# Side-chain replacements in a minibinder against a Vibrio DUF120 protein

The target is a DUF120 domain-containing protein from Vibrio.

Target sequence: MEISGTVSSRTNGRRGAIDAPSESQILELNPSRKSKILSCTNWVEVAEGTLNLKVLERDFEQLTAPMAIFIEKGIDVVYPTGWSHIPKMREEYWYFKATLNNEAVLVRRAKIPHSKSLIEVFAENKLRDKLVLKDNDLILLTF

Starting binder sequence: MRRVRVRIDLTAAGRVYTLARRTPAADAPRTAQEILYRLLAEAERAGDADGPMRAVVDVTPLN

Backbone model:
């Protein structure tokens, strides 16, 4: 299975940038995520940050739970009164093995996404630097 | 500065994991996230995080 996507970035799009943690900060808070990524890939390290790709919704929907190499279960969090604006602390995520330009990668999507046109890519090395990627570059993921 | 107690009860695989911390009220959401991830790590080590999980976040003022 192949999915085409275009490189996307979160320029000035940080939601609550002062209070929102980066993926690096989340990985430090959740060492189990990093440990599972490393164990499933045999990588030495996980690159800081993810590569965001814009994809067709039809292609996004082809990524189903049975195909996932592992699933992070979400937590149904009951918040205090007045916290309705706080982002959900733990969503369910599905992870898939793929290849991007001969690089082994992991693709992540949410079970219940806020957008069916965006996926995130983890790699051992920072893909933007290694592959000299720029926003809107067309890339191919092979599953 | 106003301080609060942030407590989380995480239910996973029929077990309840609990942790509480005292923090300035302005830091309560960040503190809750840190507590939740610590409890999740504990549940994962026990093999309890493979099914549905629920957390209740409680914030109470300190006198």
């Amino acid at each position: 299975m192949e999915i085409s996507g275009t490189v996307s970035s979160r320029t000035n799009g940080r939601r609550g940038a002062i209070d929102a943690p980066s993926e690096s900060q989340i990985l430090e808070l959740n060492p189990s995520r990093k440990s599972k990524i490393l164990s499933c890939t045999n990588w030495v390290e996980v690159a800081e940050g993810t590569l965001n790709l814009k994809v067709l919704e039809r292609d996004f929907e082809q990524l189903t739970a049975p195909m996932a190499i592992f699933i992070e279960k979400g937590i149904d969090v009951v918040y205090p009164t007045g916290w309705s604006h706080i982002p959900k602390m733990r969503e369910e995520y599905w992870y898939f093995k793929a290849t991007l330009n001969n690089e082994a990668v992991l693709v992540r999507r949410a079970k219940i996404p806020h957008s069916k046109s965006l996926i995130e890519v983890f790699a051992e090395n920072k893909l933007r630097d290694k592959l000299v990627l720029k926003d809107n570059d067309l890339i191919l993921l092979t599953f | 500065m106003r301080r609060v107690r942030v407590r989380i009860d995480l239910t996973a695989a029929g077990r309840v994991y609990t942790l509480a911390r005292r923090t300035p009220a302005a830091d309560a959401p960040r503190t809750a996230q840190e507590i939740l991830y610590r409890l999740l790590a504990e549940a994962e080590r026990a093999g309890d995080a493979d099914g549905p999980m629920r957390a209740v976040v409680d914030v109470t003022p300190l006198n």

All structures and changes in binding described here are computed predictions, and none has been checked by measurement.

Round 1. Binder Leu36 to Glu and Asp50 to Phe are assessed together; the variant is predicted to underperform the reference, here the starting design. Leu36, on the binder helix, lies against target Ile75 and Met89. Glutamate leaves both, touching target Val77 and hydrogen-bonding to Tyr79 instead. Loop position 50 makes little contact either way, so charge in a greasy site is the likelier problem, though the replacements are not separated.

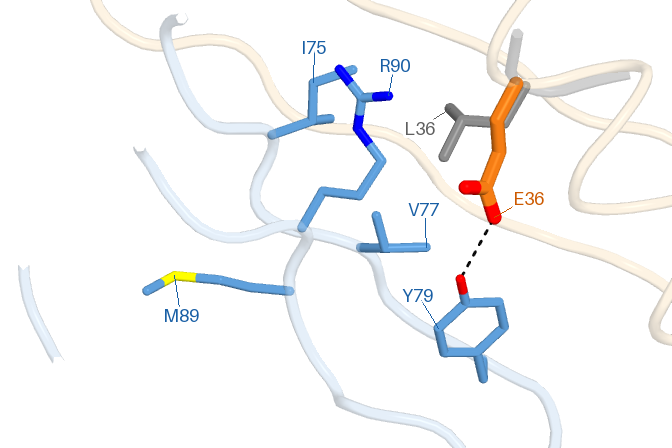
Binder Leu36 to Glu, with the old side chain gray, the new one orange, and target residues including Ile75, Tyr79 and Met89 blue. Only one of the repeated predictions is pictured each time, with dashes for its possible hydrogen bonds; the description keeps to bonds found in a majority of the models.

Round 2. Predicted binding strength for the Leu40 to Arg variant is lower than for the reference. This helix position keeps its contact with target Ile75 and gains a hydrogen bond to the target's Lys73 backbone. However, binder Tyr37 loses its bond to the backbone of target Met89, which may outweigh the gain.

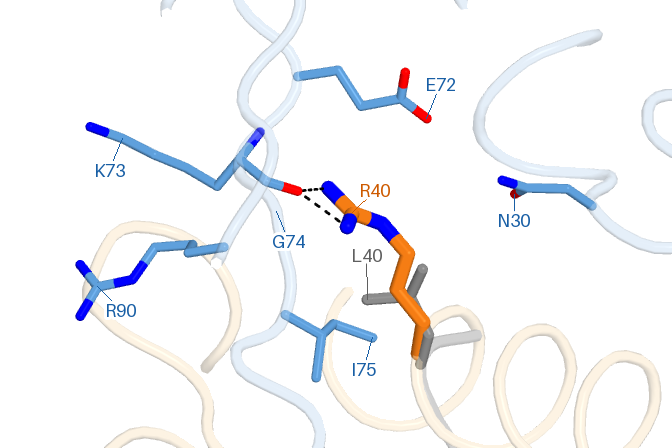
Binder Leu40 to Arg, beside target Lys73, Ile75 and Arg90.

Round 3. If binder Tyr37 to Gln is tested, it is expected to come out behind the reference. The tyrosine reaches from the helix to target Leu29 and Asn30 and hydrogen-bonds to the target's Met89 backbone. Glutamine touches Leu29 and Met89 but makes no such bond, plausibly because it is too short.

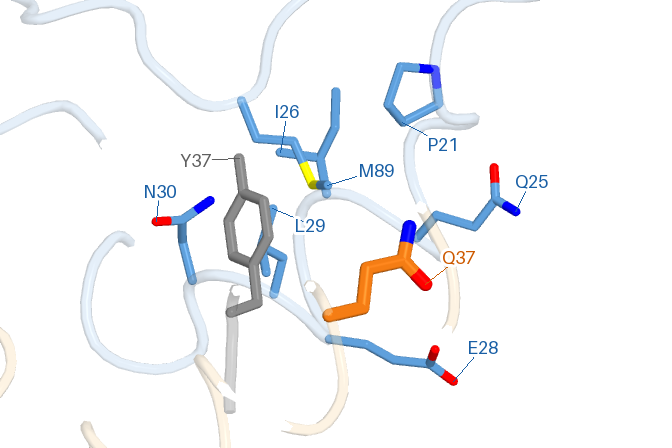
Binder Tyr37 to Gln, with target Leu29, Asn30 and Met89.

Round 4. The modeled complex suggests that binder Tyr37 to Trp loosens binding relative to the reference. The indole settles against target Ile26, Leu29 and Met89, but gives up target Asn30 and the backbone hydrogen bond. Aromatic bulk alone apparently cannot stand in for a well-placed hydroxyl.

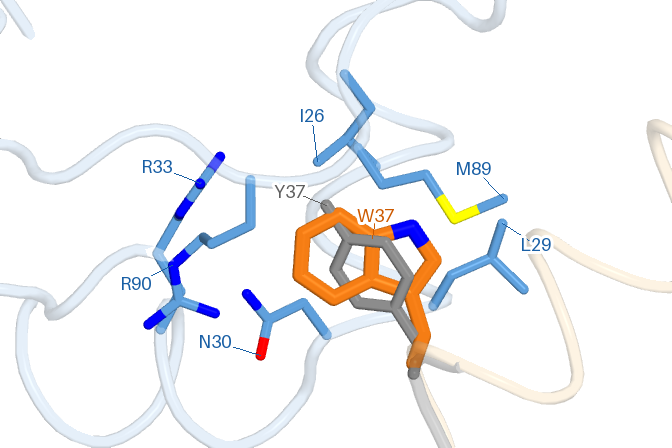
Binder Tyr37 to Trp, among target Ile26, Leu29 and Met89.

Round 5. The variant with Leu10 to Trp and Val56 to Thr seems, in the model, to bind less strongly than the reference. On the binder's first strand, tryptophan meets target Ile75 as leucine does, but binder Leu36 loses that contact, perhaps through crowding. On the third strand, the more polar threonine only grazes target Val78, where valine makes steady contact. Either replacement could be responsible.

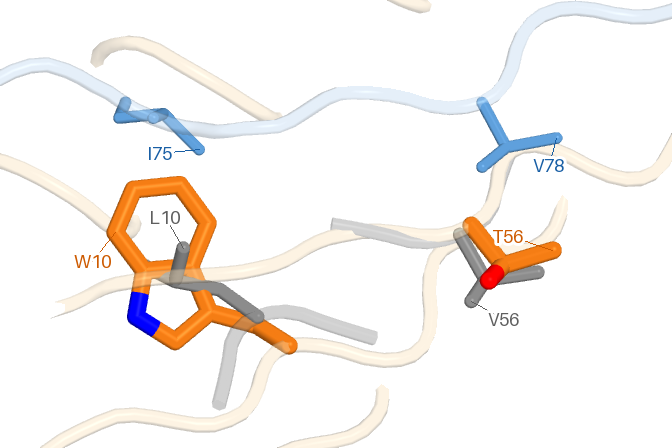
Binder Leu10 to Trp and Val56 to Thr, with target Ile75 and Val78.

Round 6. With Tyr37 to Asn and Arg54 to Ser assessed together, the binder is predicted to underperform the reference. The short asparagine hardly reaches target Leu29 and Arg90, and the bond to target Met89 disappears. Position 54, on the third strand, only skims the target with either side chain. The missing tyrosine is the likelier cause, although binder Met53 and Val56 also shed contacts.

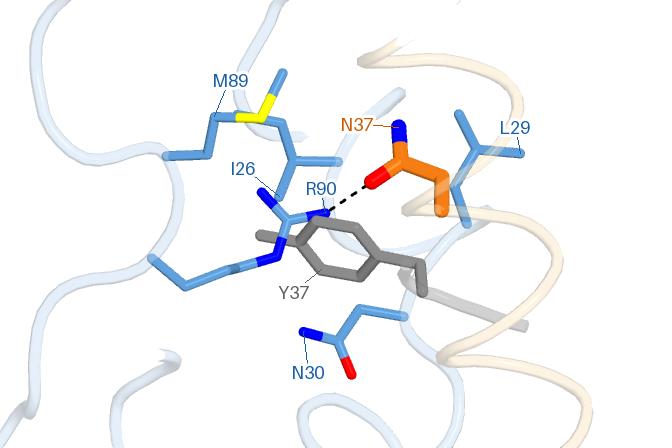
Binder Tyr37 to Asn, near target Leu29, Met89 and Arg90.

Round 7. Computed binding strength for the Gln33 to Phe variant is higher than for the reference. On the helix, glutamine sits against target Pro21 and Met89; phenylalanine keeps both and adds target Ala20, a nonpolar setting that probably suits a ring better than an amide. Nearby, binder Arg30 now touches Pro21 and hydrogen-bonds to target Gln25 and the Asp19 backbone. Phe33 is carried forward in the new reference.

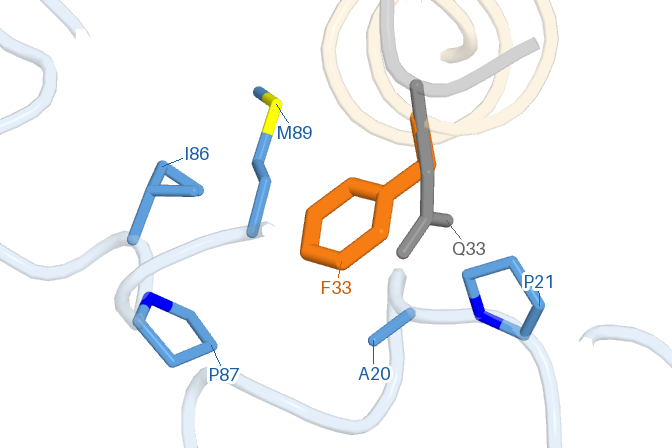
Binder Gln33 to Phe, with target Ala20, Pro21 and Met89.

Round 8. If binder Val56 to Asp is tested, it is expected to come out level with the reference, which stays unchanged. Aspartate largely gives up the valine's contact with target Val78. This binder strand pairs with target Asp76 and Val78 through backbone hydrogen bonds, which may explain why the side chain matters little.

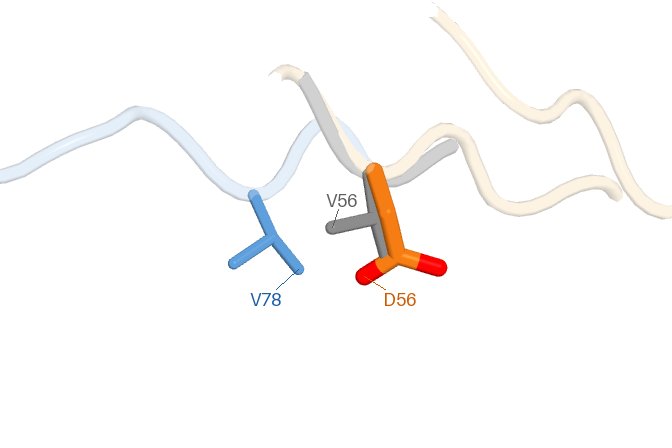
Binder Val56 to Asp, beside target Val78.

Round 9. Modeling suggests that binder Glu44 to Thr with Arg54 to Asn loosens binding versus the reference. Glu44, on the helix, rests on target Ser32 and forms a salt bridge with target Arg90; threonine merely brushes Ser32. Asn54 picks up contact with target Asp76. Losing the salt bridge with little in return could explain the result, but neither replacement is tried alone.

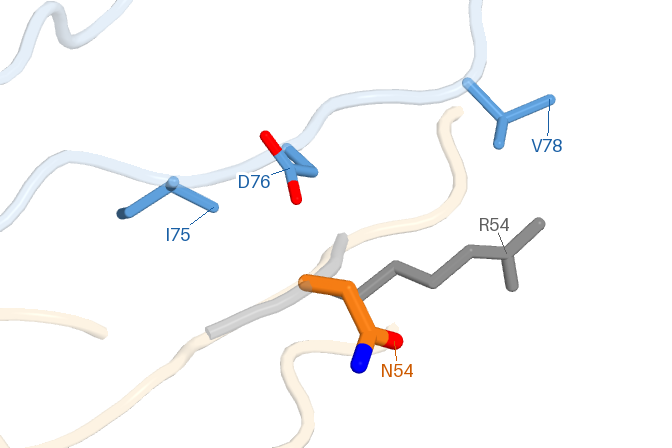
Binder Arg54 to Asn, with target Ile75, Asp76 and Val78.

Round 10. It seems from the prediction that the variant with Arg30 to Glu and Ala41 to Val binds less strongly than the reference. Glutamate loses the arginine's hold on target Asp19, Pro21 and Gln25, and its charge may be unwelcome near Asp19. Farther along the helix, Val41 gains contact with target Pro31, but any benefit is hidden in the combined result.

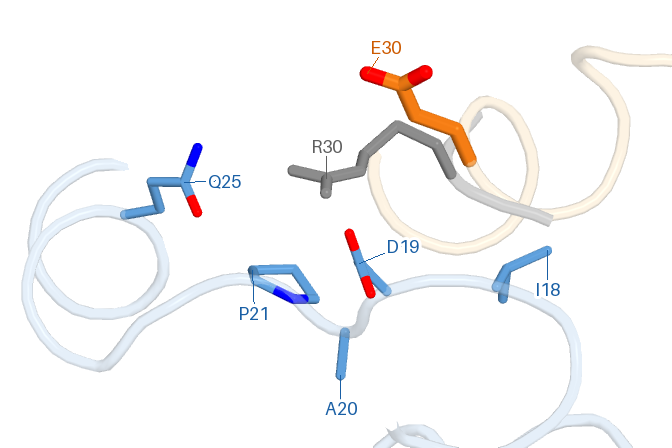
Binder Arg30 to Glu, near target Asp19, Pro21 and Gln25.

Round 11. Leu10 to Ala is assessed; the binder is predicted to perform like the reference. Alanine is too small to reach target Ile75 as leucine does. Binder Leu36, Leu40 and Met53 still cover that isoleucine, which probably makes the contact dispensable. The reference keeps Leu10.

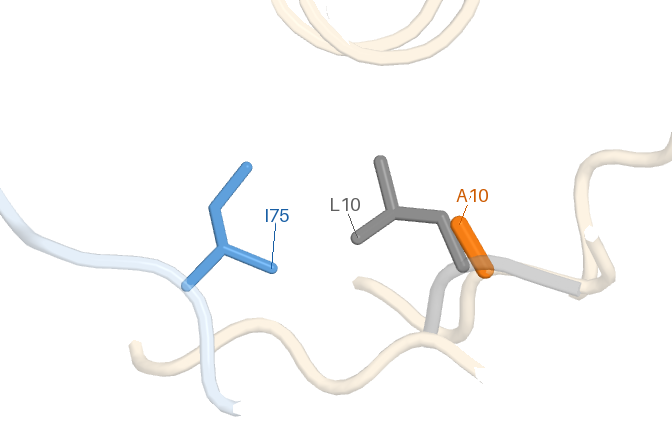
Binder Leu10 to Ala, beside target Ile75.

Round 12. Predicted binding strength for the Leu36 to Lys variant is far lower than for the reference. Lysine retains the contacts with target Ile75 and Met89 and even hydrogen-bonds to the Met89 backbone. Burying its charge probably costs more than that bond repays, and binder Arg30 also lets go of target Asp19, Pro21 and Gln25.

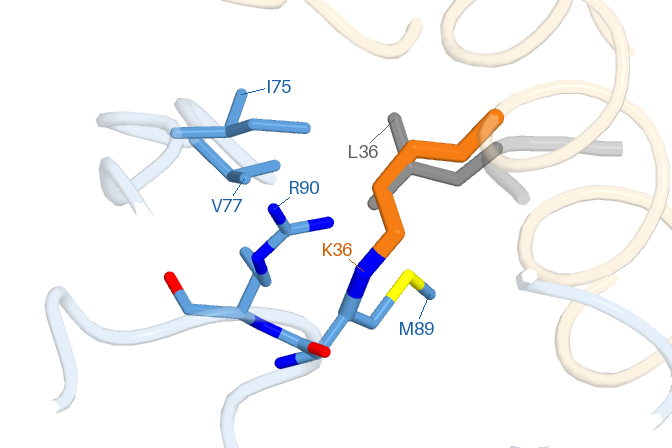
Binder Leu36 to Lys, with target Ile75, Val77 and Met89.

Round 13. If binder Tyr37 to Asn is tested alone, it is expected to come out far behind the reference. Tyrosine here spans target Ile26, Leu29, Asn30 and Arg90 while bonding to the target's Met89 backbone. Asparagine keeps only Leu29 and Asn30, and binder Arg30 again disengages, suggesting that the tyrosine helps seat this stretch of helix.

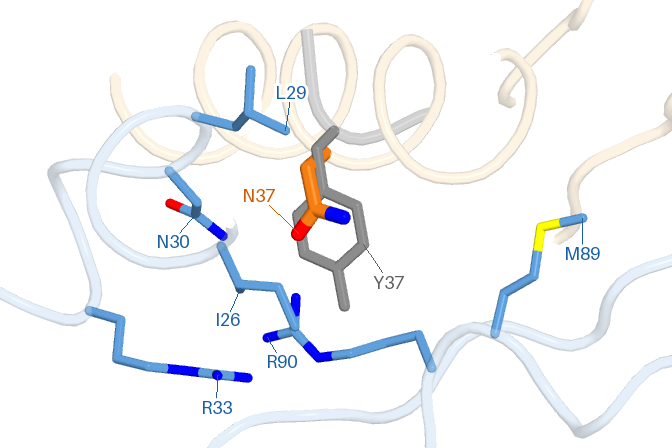
Binder Tyr37 to Asn, among target Ile26, Leu29, Asn30 and Met89.

Round 14. The modeled complex suggests that binder Ala41 to Glu with Glu44 to Ser tightens binding versus the reference. Where alanine scarcely reaches target Leu29, Glu41 lies along target Asn30, Pro31 and Ser32, hydrogen-bonding to Asn30 and to both the side chain and backbone of Ser32. Ser44 gives up the salt bridge to target Arg90. The new polar network probably more than compensates, although the result belongs to the pair. Both replacements join Phe33 in the reference.

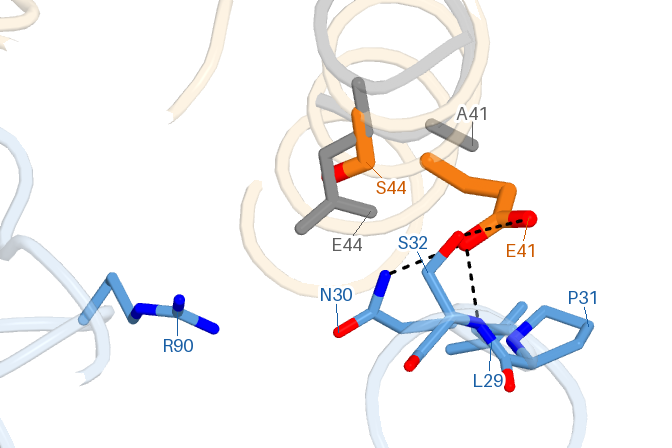
Binder Ala41 to Glu and Glu44 to Ser, with target Asn30, Pro31, Ser32 and Arg90.

Round 15. On this background, the Tyr37 to Asn variant seems by prediction to bind far less strongly than the reference. The tyrosine's broad packing and backbone bond give way to glancing contact with target Leu29 and Arg90. Binder Arg38 loses Leu29 too, and binder Glu41 loses target Asn30, so the polar network appears to depend partly on the tyrosine.

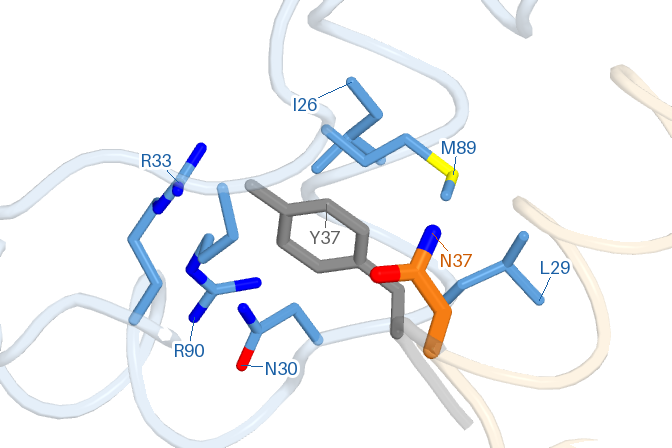
Binder Tyr37 to Asn, near target Leu29, Asn30 and Arg90.

Round 16. Glu34 to Pro and Arg45 to Pro are assessed together; the binder is predicted to underperform the reference. Position 34 touches target Leu29 either way, and position 45 has only faint contacts to lose, so direct contacts explain little. Proline lacks the amide hydrogen a helix needs, and distortion could be why binder Arg30, Phe33 and Arg38 lose contacts.

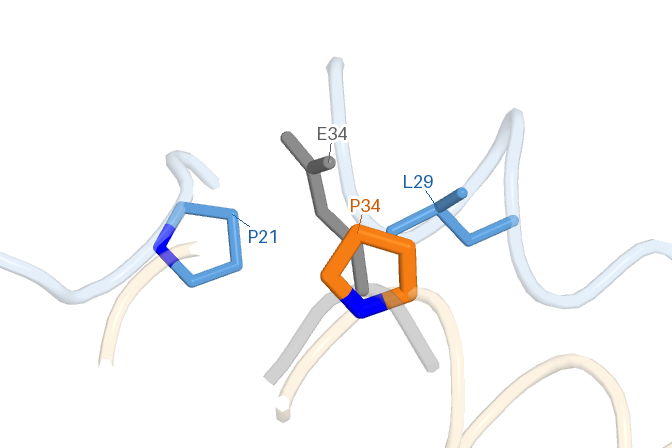
Binder Glu34 to Pro, with target Pro21 and Leu29.

Round 17. Computed binding strength for the Leu36 to Tyr variant is far lower than for the reference. Tyrosine keeps target Ile75 and Met89 and adds Arg90, but binder Leu10 parts from Ile75, binder Ala32 from Met89, and binder Arg30 from the target's Asp19 backbone. The ring may be too large, wedging the surfaces apart.

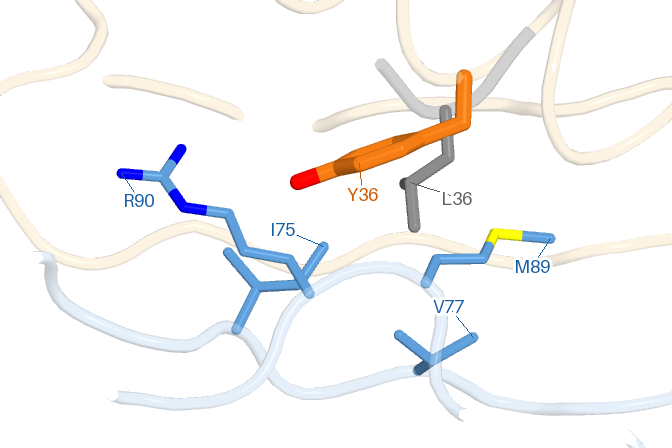
Binder Leu36 to Tyr, among target Ile75, Met89 and Arg90.

Round 18. If binder Glu41 to Phe is tested, it is expected to come out far behind the reference. Phenylalanine touches only target Pro31 and cannot reproduce the hydrogen bonds to target Asn30 and Ser32. Binder Arg30, Phe33 and Tyr37 also lose contacts. This supports an important role for the carboxylate, though the ring's bulk may add its own penalty.

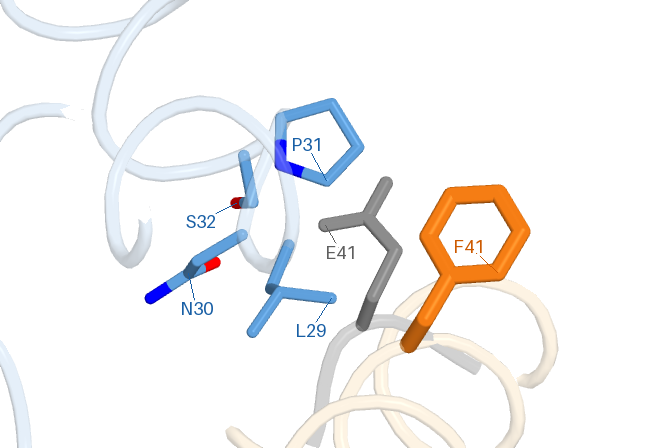
Binder Glu41 to Phe, beside target Asn30, Pro31 and Ser32.

The best design overall is the reference from round 14, carrying Gln33 to Phe, Ala41 to Glu and Glu44 to Ser. It is predicted to bind far better than the starting design, and its interface is modeled with confidence.

Final binder sequence: MRRVRVRIDLTAAGRVYTLARRTPAADAPRTAFEILYRLLEEASRAGDADGPMRAVVDVTPLN

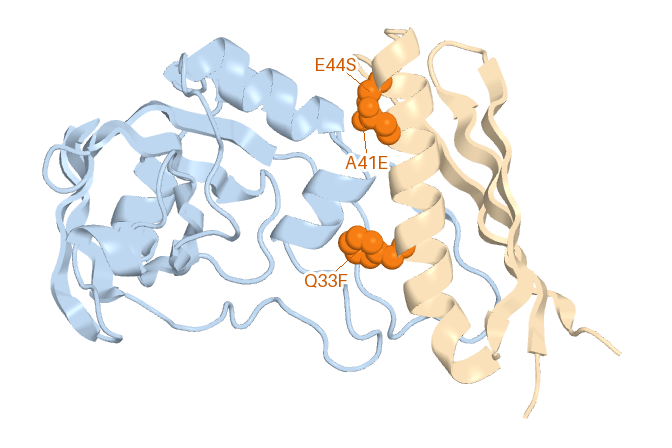
The whole final complex, with the target pale blue, the binder pale orange, and the side chains that differ from the start as orange spheres.

Against this target, the predictions favor a binder that presents a strand and a helix. Binder Met53, Ala55 and Val57 pair through their backbones with target Asp76 and Val78, while binder Ala28, Pro29, Ala32, Val57 and Val59 gather around target Trp83. The binder's side chains at 10 and 56 seem less important, since alanine and aspartate, respectively, are tolerated there.

On the binder helix, the predictions favor phenylalanine at 33 against target Pro21 and Met89, a moderately sized aliphatic residue, leucine, at 36 against target Ile75 and Met89, and tyrosine at 37, where it both packs and hydrogen-bonds. Long polar side chains flank this core: binder Arg30 toward target Asp19 and Gln25, and binder Glu41, accompanied by Ser44, toward target Asn30 and Ser32.

They disfavor charge or a bulky ring at binder position 36, an amide or tryptophan at 37, arginine at 40 and phenylalanine at 41. Glutamate at 30 and prolines in the helix also look unfavorable, though only paired replacements support this. An added contact or hydrogen bond often brings no predicted gain when the contacts around it are disturbed.